# Binder variants against the Group-specific protein

The target was the Group-specific protein, in whole or in part: MSSFMLRRMRYMELTLICVGEESKVNSLRDLVAFQHELVIFTANEEIADEVRDCGFDWTYSCSKEQDFTSICECIKKVILLGDELPIVSFFTEHIRFSFQAPITVVTRNKRYPARLYEIMGATFVVFTNCDNISFLFFE

The starting design was a 68-residue minibinder: PSEFFKLFRKVFLAFVSKKESGEKVFLYLYIDEDLVSEKDLKMMKELMSKYDPEIVKEFFKGIEIYFR

Modelled complex:
Amino acid sequence: MSSFMLRRMRYMELTLICVGEESKVNSLRDLVAFQHELVIFTANEEIADEVRDCGFDWTYSCSKEQDFTSICECIKKVILLGDELPIVSFFTEHIRFSFQAPITVVTRNKRYPARLYEIMGATFVVFTNCDNISFLFFE
Amino acid sequence: PSEFFKLFRKVFLAFVSKKESGEKVFLYLYIDEDLVSEKDLKMMKELMSKYDPEIVKEFFKGIEIYFR
Repeated sequence: MSSFMLRRMRYMELTLICVGEESKVNSLRDLVAFQHELVIFTANEEIADEVRDCGFDWTYSCSKEQDFTSICECIKKVILLGDELPIVSFFTEHIRFSFQAPITVVTRNKRYPARLYEIMGATFVVFTNCDNISFLFFE
Repeated sequence: PSEFFKLFRKVFLAFVSKKESGEKVFLYLYIDEDLVSEKDLKMMKELMSKYDPEIVKEFFKGIEIYFR
């Protein structure tokens, strides 16, 4: 691999998308076109398999040992798809252990105040009932 | 532009688009006001000035609820 290509890889800007619930896999279907800049991190292998079936090759699950050292500098933001507090708490804990990138929680669950998500580690909270989150990836 | 403003712009423009099309959805952005700079506020005001004031007012109802 040439030095020029290695330097370009160091400037990659990646988004980590955390998927904790099977119901959120459908939200990813329109994002396959962006998969070259996405890393998908799931709560278990069952969800990871569903995400891979949608076409996402760069998909990992929490149930397997993961070494993010090689890409942690490249992860510039985290999007967390989750409606259940235990799931959100689980991912924010794992993300904060590995990354310093801002975490955006995207949820339809308005039962909890946004401050609760902030305490758990969210930098931003987007409340929406939109099934399509592709607007988060346009410039 | 800050990461906050980048996210704000994306959420705001999506909200405007959905309201203009008549879609019945909710889309709110919540953030701690301590993460919003004066430069961010200036850029937000400039962006929103380009759109229907009634839609902007509706969007801000969501934001005002979550600022301190």

Every structure and binding outcome described here came from computation rather than experiment.

## 1. E3L and F26Y

The first variant changed binder Glu3 in helix 1 and Phe26 in a loop. Their contacts were unknown because the starting design could not be placed reliably on the target. Predicted binding was essentially unchanged. The variant's placement was uncertain too, and neither substitution was kept.

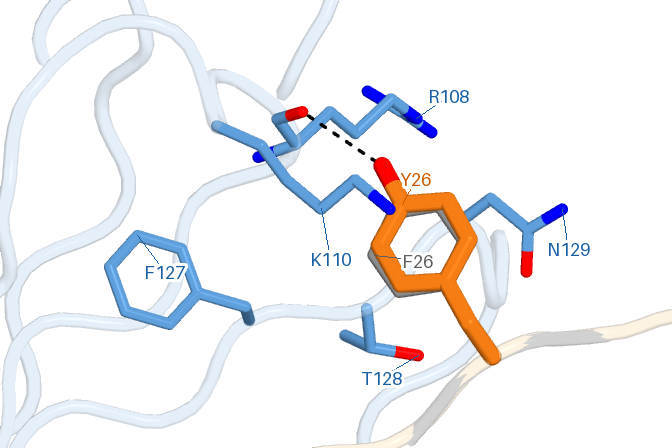
F26Y beside target Arg108, Lys110 and Phe127, with the old side chain gray, the new one orange and target residues blue. These views use one predicted model apiece and draw its polar contacts as dashes; the discussion ignores those that don't recur across predictions.

## 2. I31V

Binder Ile31 in strand 1, whose contacts were also unknown, was shortened to valine. Predicted binding improved, making this the best design so far. The binder now adopted a well-defined position, with Val31 against target Phe124. Removing one carbon may have let the strand settle against the target while staying hydrophobic.

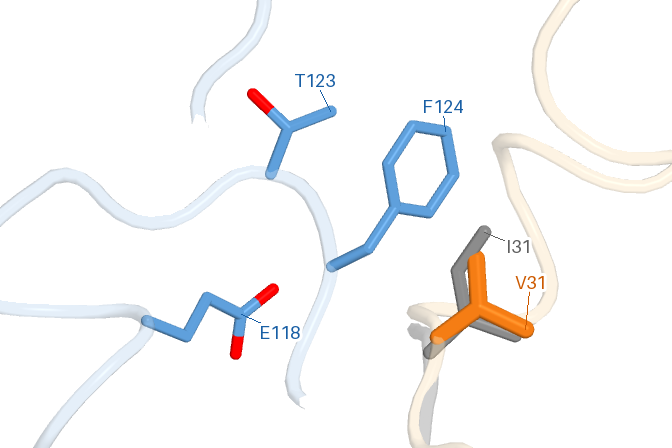
I31V with target Glu118, Thr123 and Phe124.

## 3. F26H and L27Y

Binder Phe26 lay against target Arg108, Lys110, Phe127, Thr128 and Asn129, while its strand 1 neighbor Leu27 touched target Thr128 and Phe135. With histidine and tyrosine in their places, predicted binding was far weaker, and both were discarded. No reliable complex emerged. Added polarity at 26 or bulk at 27 could have been responsible.

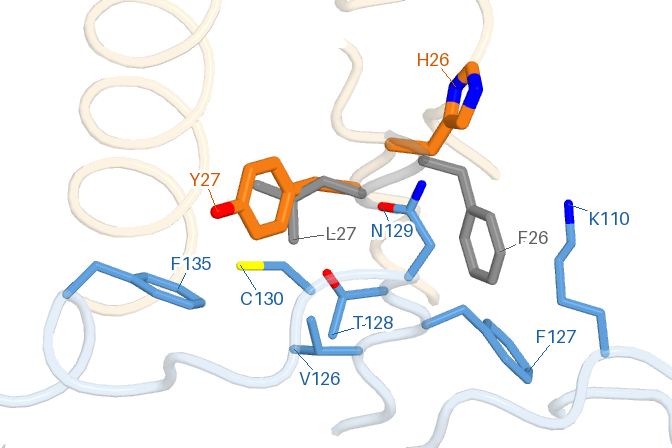
F26H and L27Y near target Lys110, Phe127, Thr128 and Phe135.

## 4. L7F and V31M

This variant enlarged binder Leu7 in helix 1 and Val31 in strand 1, both of which touched target Phe124. Predicted affinity decreased sharply, and the pair was dropped. The binder lost its defined placement, perhaps because one or both larger side chains crowded the target ring.

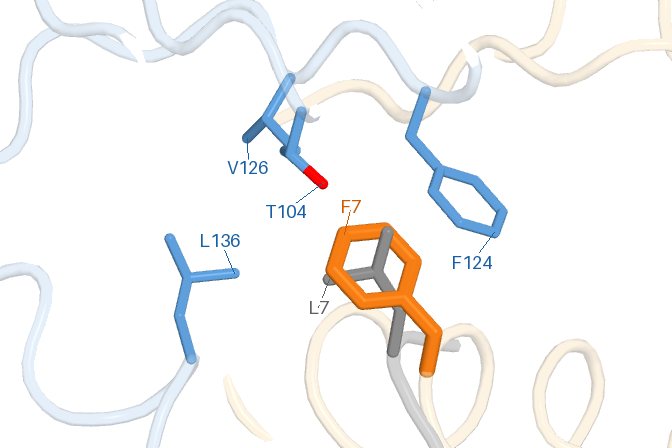
L7F with target Thr104, Phe124, Val126 and Leu136.

## 5. F26I and L27R

Isoleucine replaced binder Phe26, which lay between target Arg108, Lys110 and residues 127–129, and arginine replaced Leu27, beside target Thr128 and Phe135. The variant was predicted to bind much more weakly and was set aside. It could not be positioned with confidence. A charge in leucine's hydrophobic site was plausibly costly, though the ring at 26 was lost too.

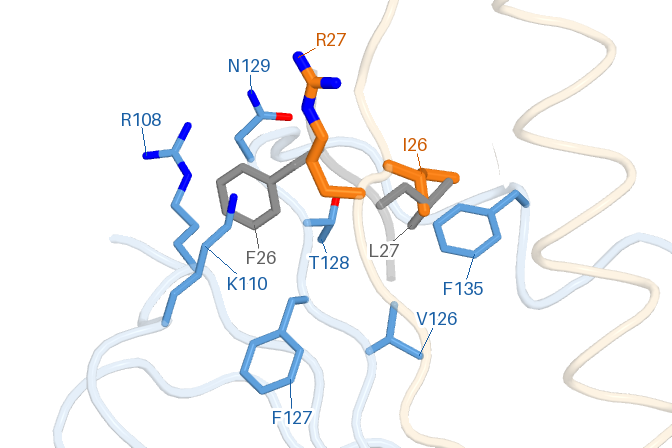
F26I and L27R near target Arg108, Lys110, Phe127 and Phe135.

## 6. Y30K

Binder Tyr30 in strand 1 touched target Ala114, Glu118 and Val125 and hydrogen-bonded to Glu118. Substituting lysine was predicted to be roughly neutral, so tyrosine stayed. Lys30 kept the backbone pairing with target Val125 and touched Ala114 and Phe127, but lacked the Glu118 bond. New contacts from binder Glu3 to target Phe124 and binder Tyr66 to target Glu118 may have offset the loss.

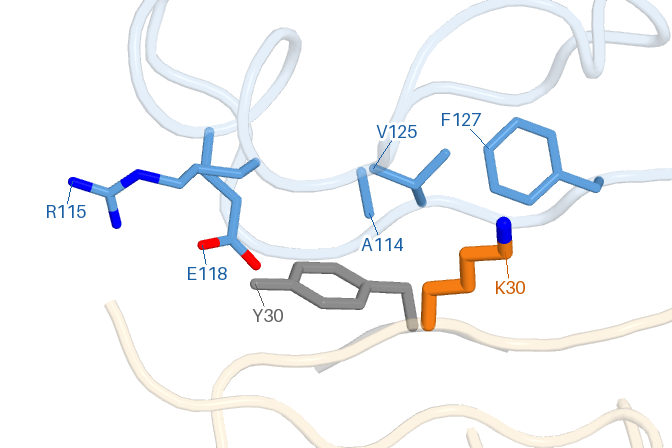
Y30K with target Ala114, Glu118, Val125 and Phe127.

## 7. Y28E

Glutamate replaced binder Tyr28, a strand 1 residue that rested on target Phe127 and paired with its backbone. The variant was predicted to bind more tightly and became the best design so far. Glu28 preserved the pairing and formed a salt bridge with target Lys110. That attraction apparently outweighed losing both the ring contact and binder Tyr30's hydrogen bond to target Glu118.

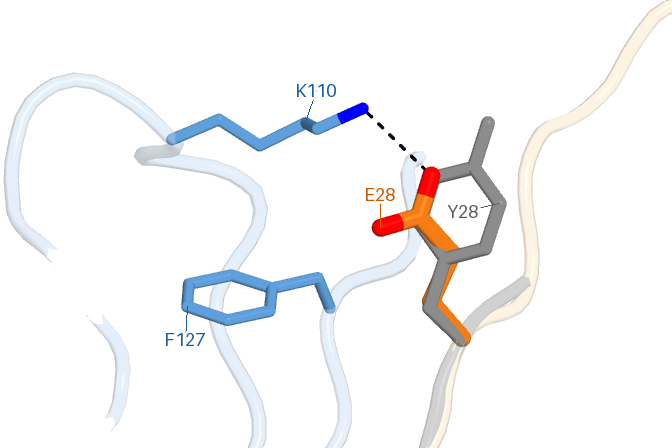
Y28E beside target Lys110 and Phe127.

## 8. K24N and Y30K

Binder loop residue Lys24, which only grazed target Asn129, became asparagine, and Tyr30, now against target Ala114 and Phe127, became lysine. Predicted affinity increased, and both substitutions were carried forward.

Each position kept its contacts, while binder Tyr66 gained one with target Glu118 and binder Arg68 no longer sat near the like-charged target Arg115. Y30K may have cost less than in variant 6 because tyrosine's bond to Glu118 was already gone, but its effect could not be separated from that of K24N.

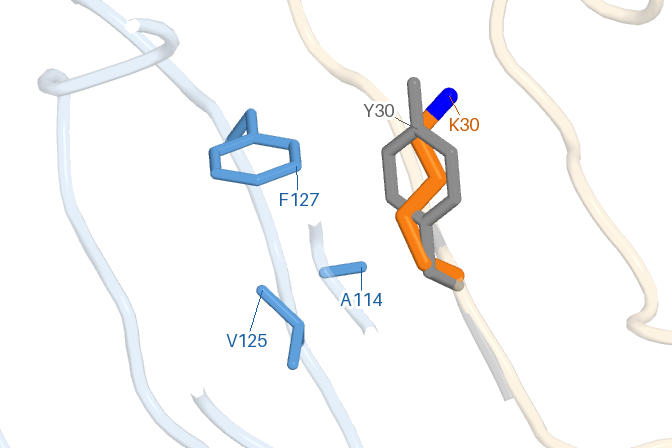
Y30K with target Ala114, Val125 and Phe127.

## 9. F26D and M44V

Aspartate replaced binder Phe26, whose contacts included target Arg108, Lys110 and Phe127, and valine replaced Met44 in helix 2, which had no consistent target contact. Predicted binding was greatly reduced, and neither was retained. Asp26 formed a salt bridge with target Lys110 but lost most of the ring's packing, a likely cause. Val44 made no steady contact, though an effect on the binder's fold remained possible.

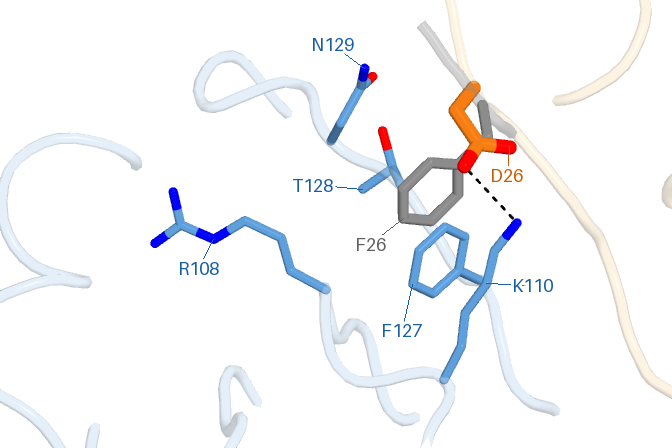
F26D among target Arg108, Lys110, Phe127 and Asn129.

## 10. E28S

Binder Glu28, the salt-bridge partner of target Lys110, was cut back to serine. The substitution was predicted to be strongly deleterious, so glutamate stayed. Ser28 still paired with the backbone of target Phe127, but the salt bridge was gone, suggesting that the charge mattered. Binder Arg68 also returned to the vicinity of target Arg115, possibly adding repulsion.

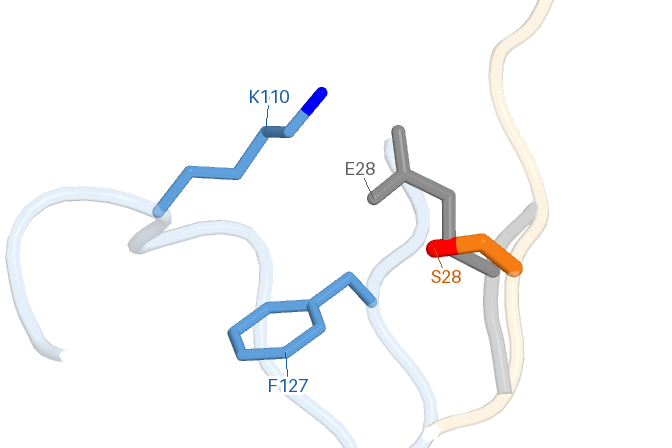
E28S beside target Lys110 and Phe127.

## 11. F26Q and V31W

This variant put glutamine in place of binder Phe26, beside target Arg108, Lys110 and Phe127, and tryptophan in place of Val31, against target Phe124. Predicted binding was much weaker, and the pair was rejected. Gln26 held only the backbone hydrogen bonds to target Thr128 and Asn129. Trp31 still touched Phe124, but binder Glu3 no longer did. Lost packing and excess bulk may both have contributed.

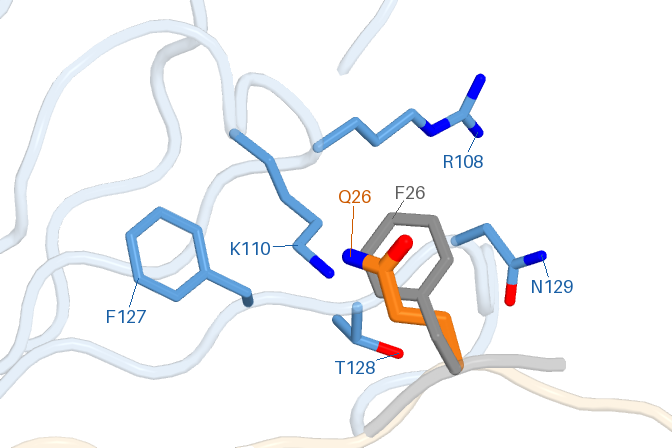
F26Q with target Arg108, Lys110, Phe127, Thr128 and Asn129.

## 12. F26D and E28Y

Binder Phe26 and Glu28 both engaged target Lys110, through packing and a salt bridge respectively. When they became aspartate and tyrosine, predicted affinity decreased greatly, and neither was adopted. Asp26 took over the salt bridge, and Tyr28 lay against target Lys110 and Phe127. An acid and an aromatic ring were still present, so their placement seemed to matter.

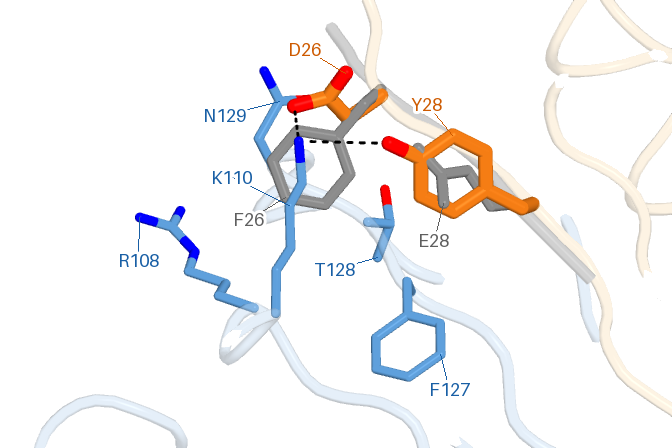
F26D and E28Y near target Arg108, Lys110 and Phe127.

## 13. F26D

Here the only change was aspartate for binder Phe26, which touched target Arg108, Lys110 and residues 127–129. The variant was predicted to bind far more weakly and was discarded. Asp26 kept the backbone hydrogen bonds and formed a salt bridge with target Lys110, but packed only against Asn129. F26D was thus sufficient for a large loss without M44V or E28Y, probably because a charge pair could not replace the ring's broad contact.

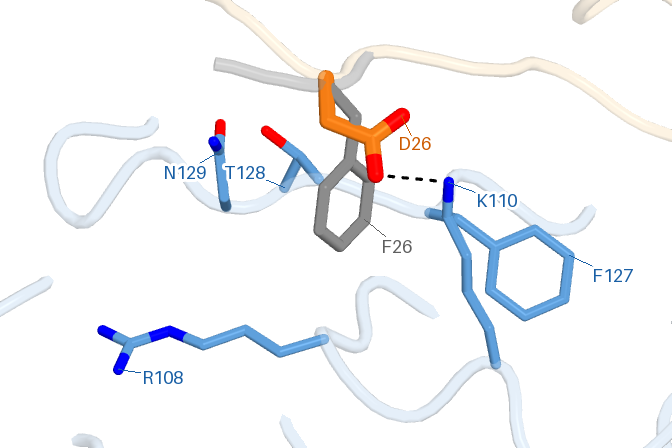
F26D beside target Lys110, Phe127 and Asn129.

## 14. F26I

Isoleucine alone replaced binder Phe26 in the same site by target Arg108, Lys110 and Phe127. Predicted binding was reduced, so phenylalanine remained. Ile26 preserved the backbone bonds but rested only on target Asn129, and binder Val25 lost contact with target Cys130. The loss was milder than with aspartate, suggesting that hydrophobicity partly substituted for the ring. It was also milder than in variant 5, implicating L27R there, although the parent designs differed.

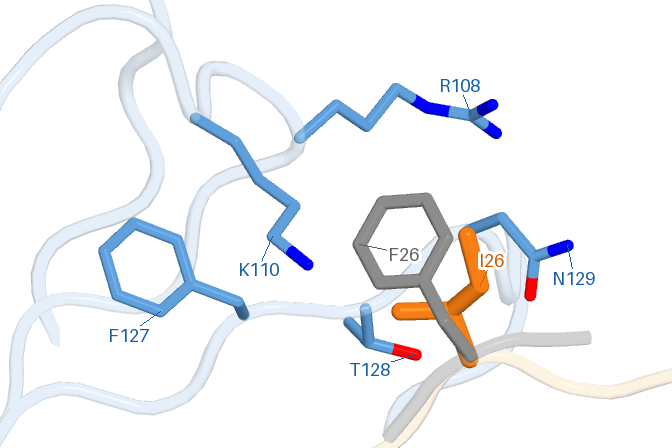
F26I among target Arg108, Lys110, Phe127 and Asn129.

## 15. F4L and K10H

Both substitutions fell in binder helix 1. Phe4 touched target Phe124, while Lys10 lay against target Leu136 and hydrogen-bonded to its backbone, close to the like-charged target Lys77. Together they were predicted to be highly deleterious and were dropped. No dependable placement remained. Any relief of repulsion was presumably outweighed by losing the aromatic ring, lysine's reach, or both.

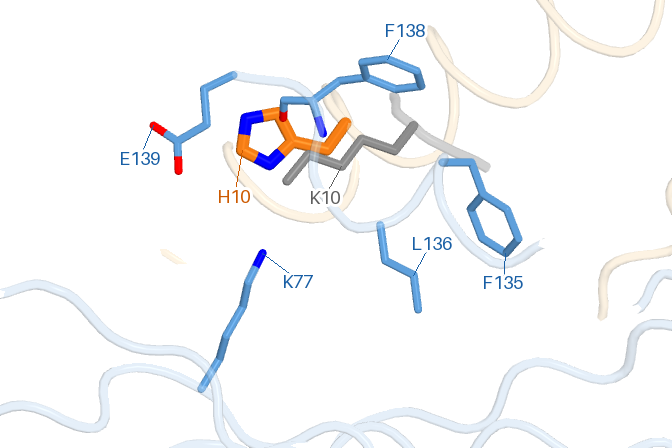
K10H with target Lys77, Phe135, Leu136 and Glu139.

## 16. K30D

Binder Lys30, against target Ala114 and Phe127, was reversed in charge. Predicted affinity decreased steeply, and lysine was retained. Asp30 kept the contact with target Ala114 and the backbone pairing with Val125 but no longer touched Phe127. It was probably too short, and its charge may have been unfavorable near target Glu118.

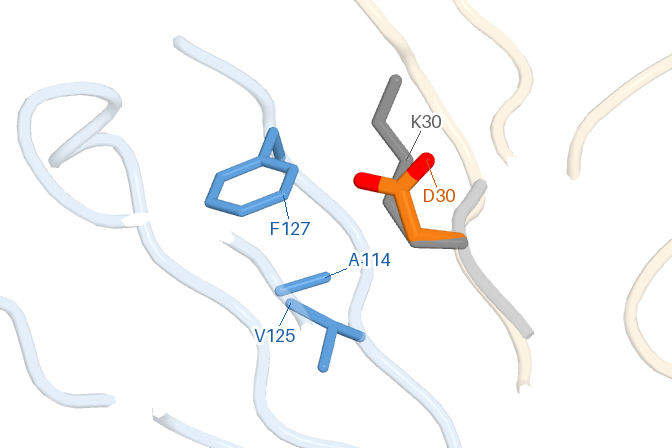
K30D near target Ala114, Val125 and Phe127.

## 17. L7V

Binder Leu7, touching target Phe124 from helix 1, was shortened to valine. Predicted binding was weaker, and leucine stayed. Val7 still reached Phe124, but binder Arg9 lost its hydrogen bond to the backbone of target Glu139. Valine, smaller and less suited to helices, may have shifted how the helix sat.

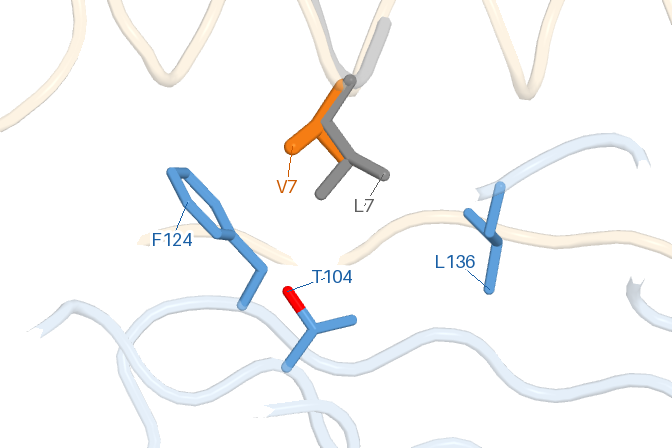
L7V with target Thr104, Phe124 and Leu136.

## 18. D32N and F67P

Binder Asp32 in strand 1 sat near the similarly negative target Glu118, while loop residue Phe67 had no persistent target contact. With asparagine and proline in their places, predicted binding was stronger, and both were kept. Asn32 touched and hydrogen-bonded to Glu118, and the backbone of Pro67 accepted a hydrogen bond from target Arg115. Exchanging repulsion for a hydrogen bond plausibly helped, but neither substitution was tested alone.

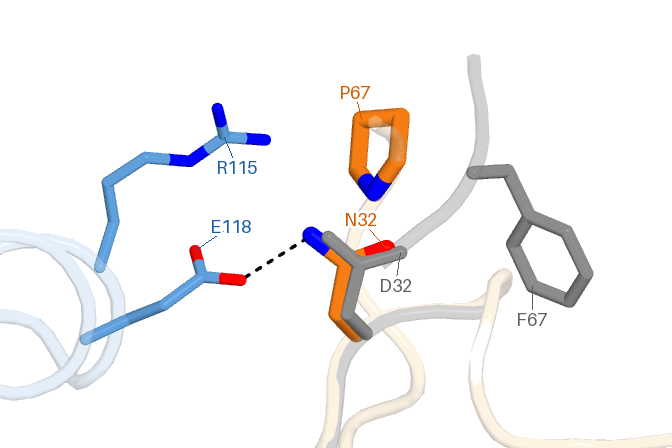
D32N and F67P beside target Arg115 and Glu118.

## The best design overall

Variant 18, carrying K24N, Y28E, Y30K, I31V, D32N and F67P, was the best overall. It had a confidently modelled interface and was predicted to bind far more tightly than the starting design.

Its sequence was: PSEFFKLFRKVFLAFVSKKESGENVFLELKVNEDLVSEKDLKMMKELMSKYDPEIVKEFFKGIEIYPR

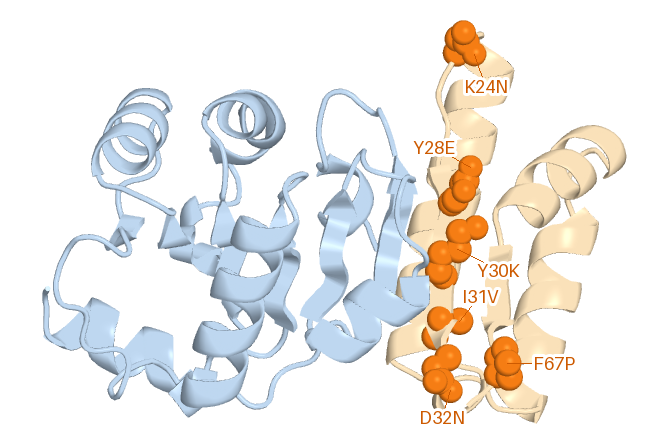
The final complex, with the target pale blue, the binder pale orange and side chains differing from the start as orange spheres.

## What the predictions favored

The predictions favored a binder loop and strand whose backbone paired with target Asn129, Phe127 and Val125 through positions 26, 28 and 30. That pairing survived in several poorer variants, so side chains mattered too. The preferred ones were phenylalanine at 26 for broad packing, glutamate at 28 for target Lys110, and a residue at 30 long enough to reach target Phe127, such as lysine. Less direct evidence supported leucine at 27 against target Phe135 and a neutral hydrogen-bonding residue at 32 facing target Glu118.

Around target Phe124, the predictions favored a closely fitted hydrophobic cluster of binder Phe4, Leu7 and Val31. Further along helix 1, binder Arg9 and Lys10 bonded to the target backbone at Glu139 and Leu136.

The clearest changes to avoid were removing the ring at 26, even in return for a salt bridge, removing the acid at 28, placing aspartate at 30 and shortening Leu7. Extra bulk at 7 or 31 and a large polar or charged residue at 27 also appeared unfavorable, though these were mostly seen alongside other substitutions.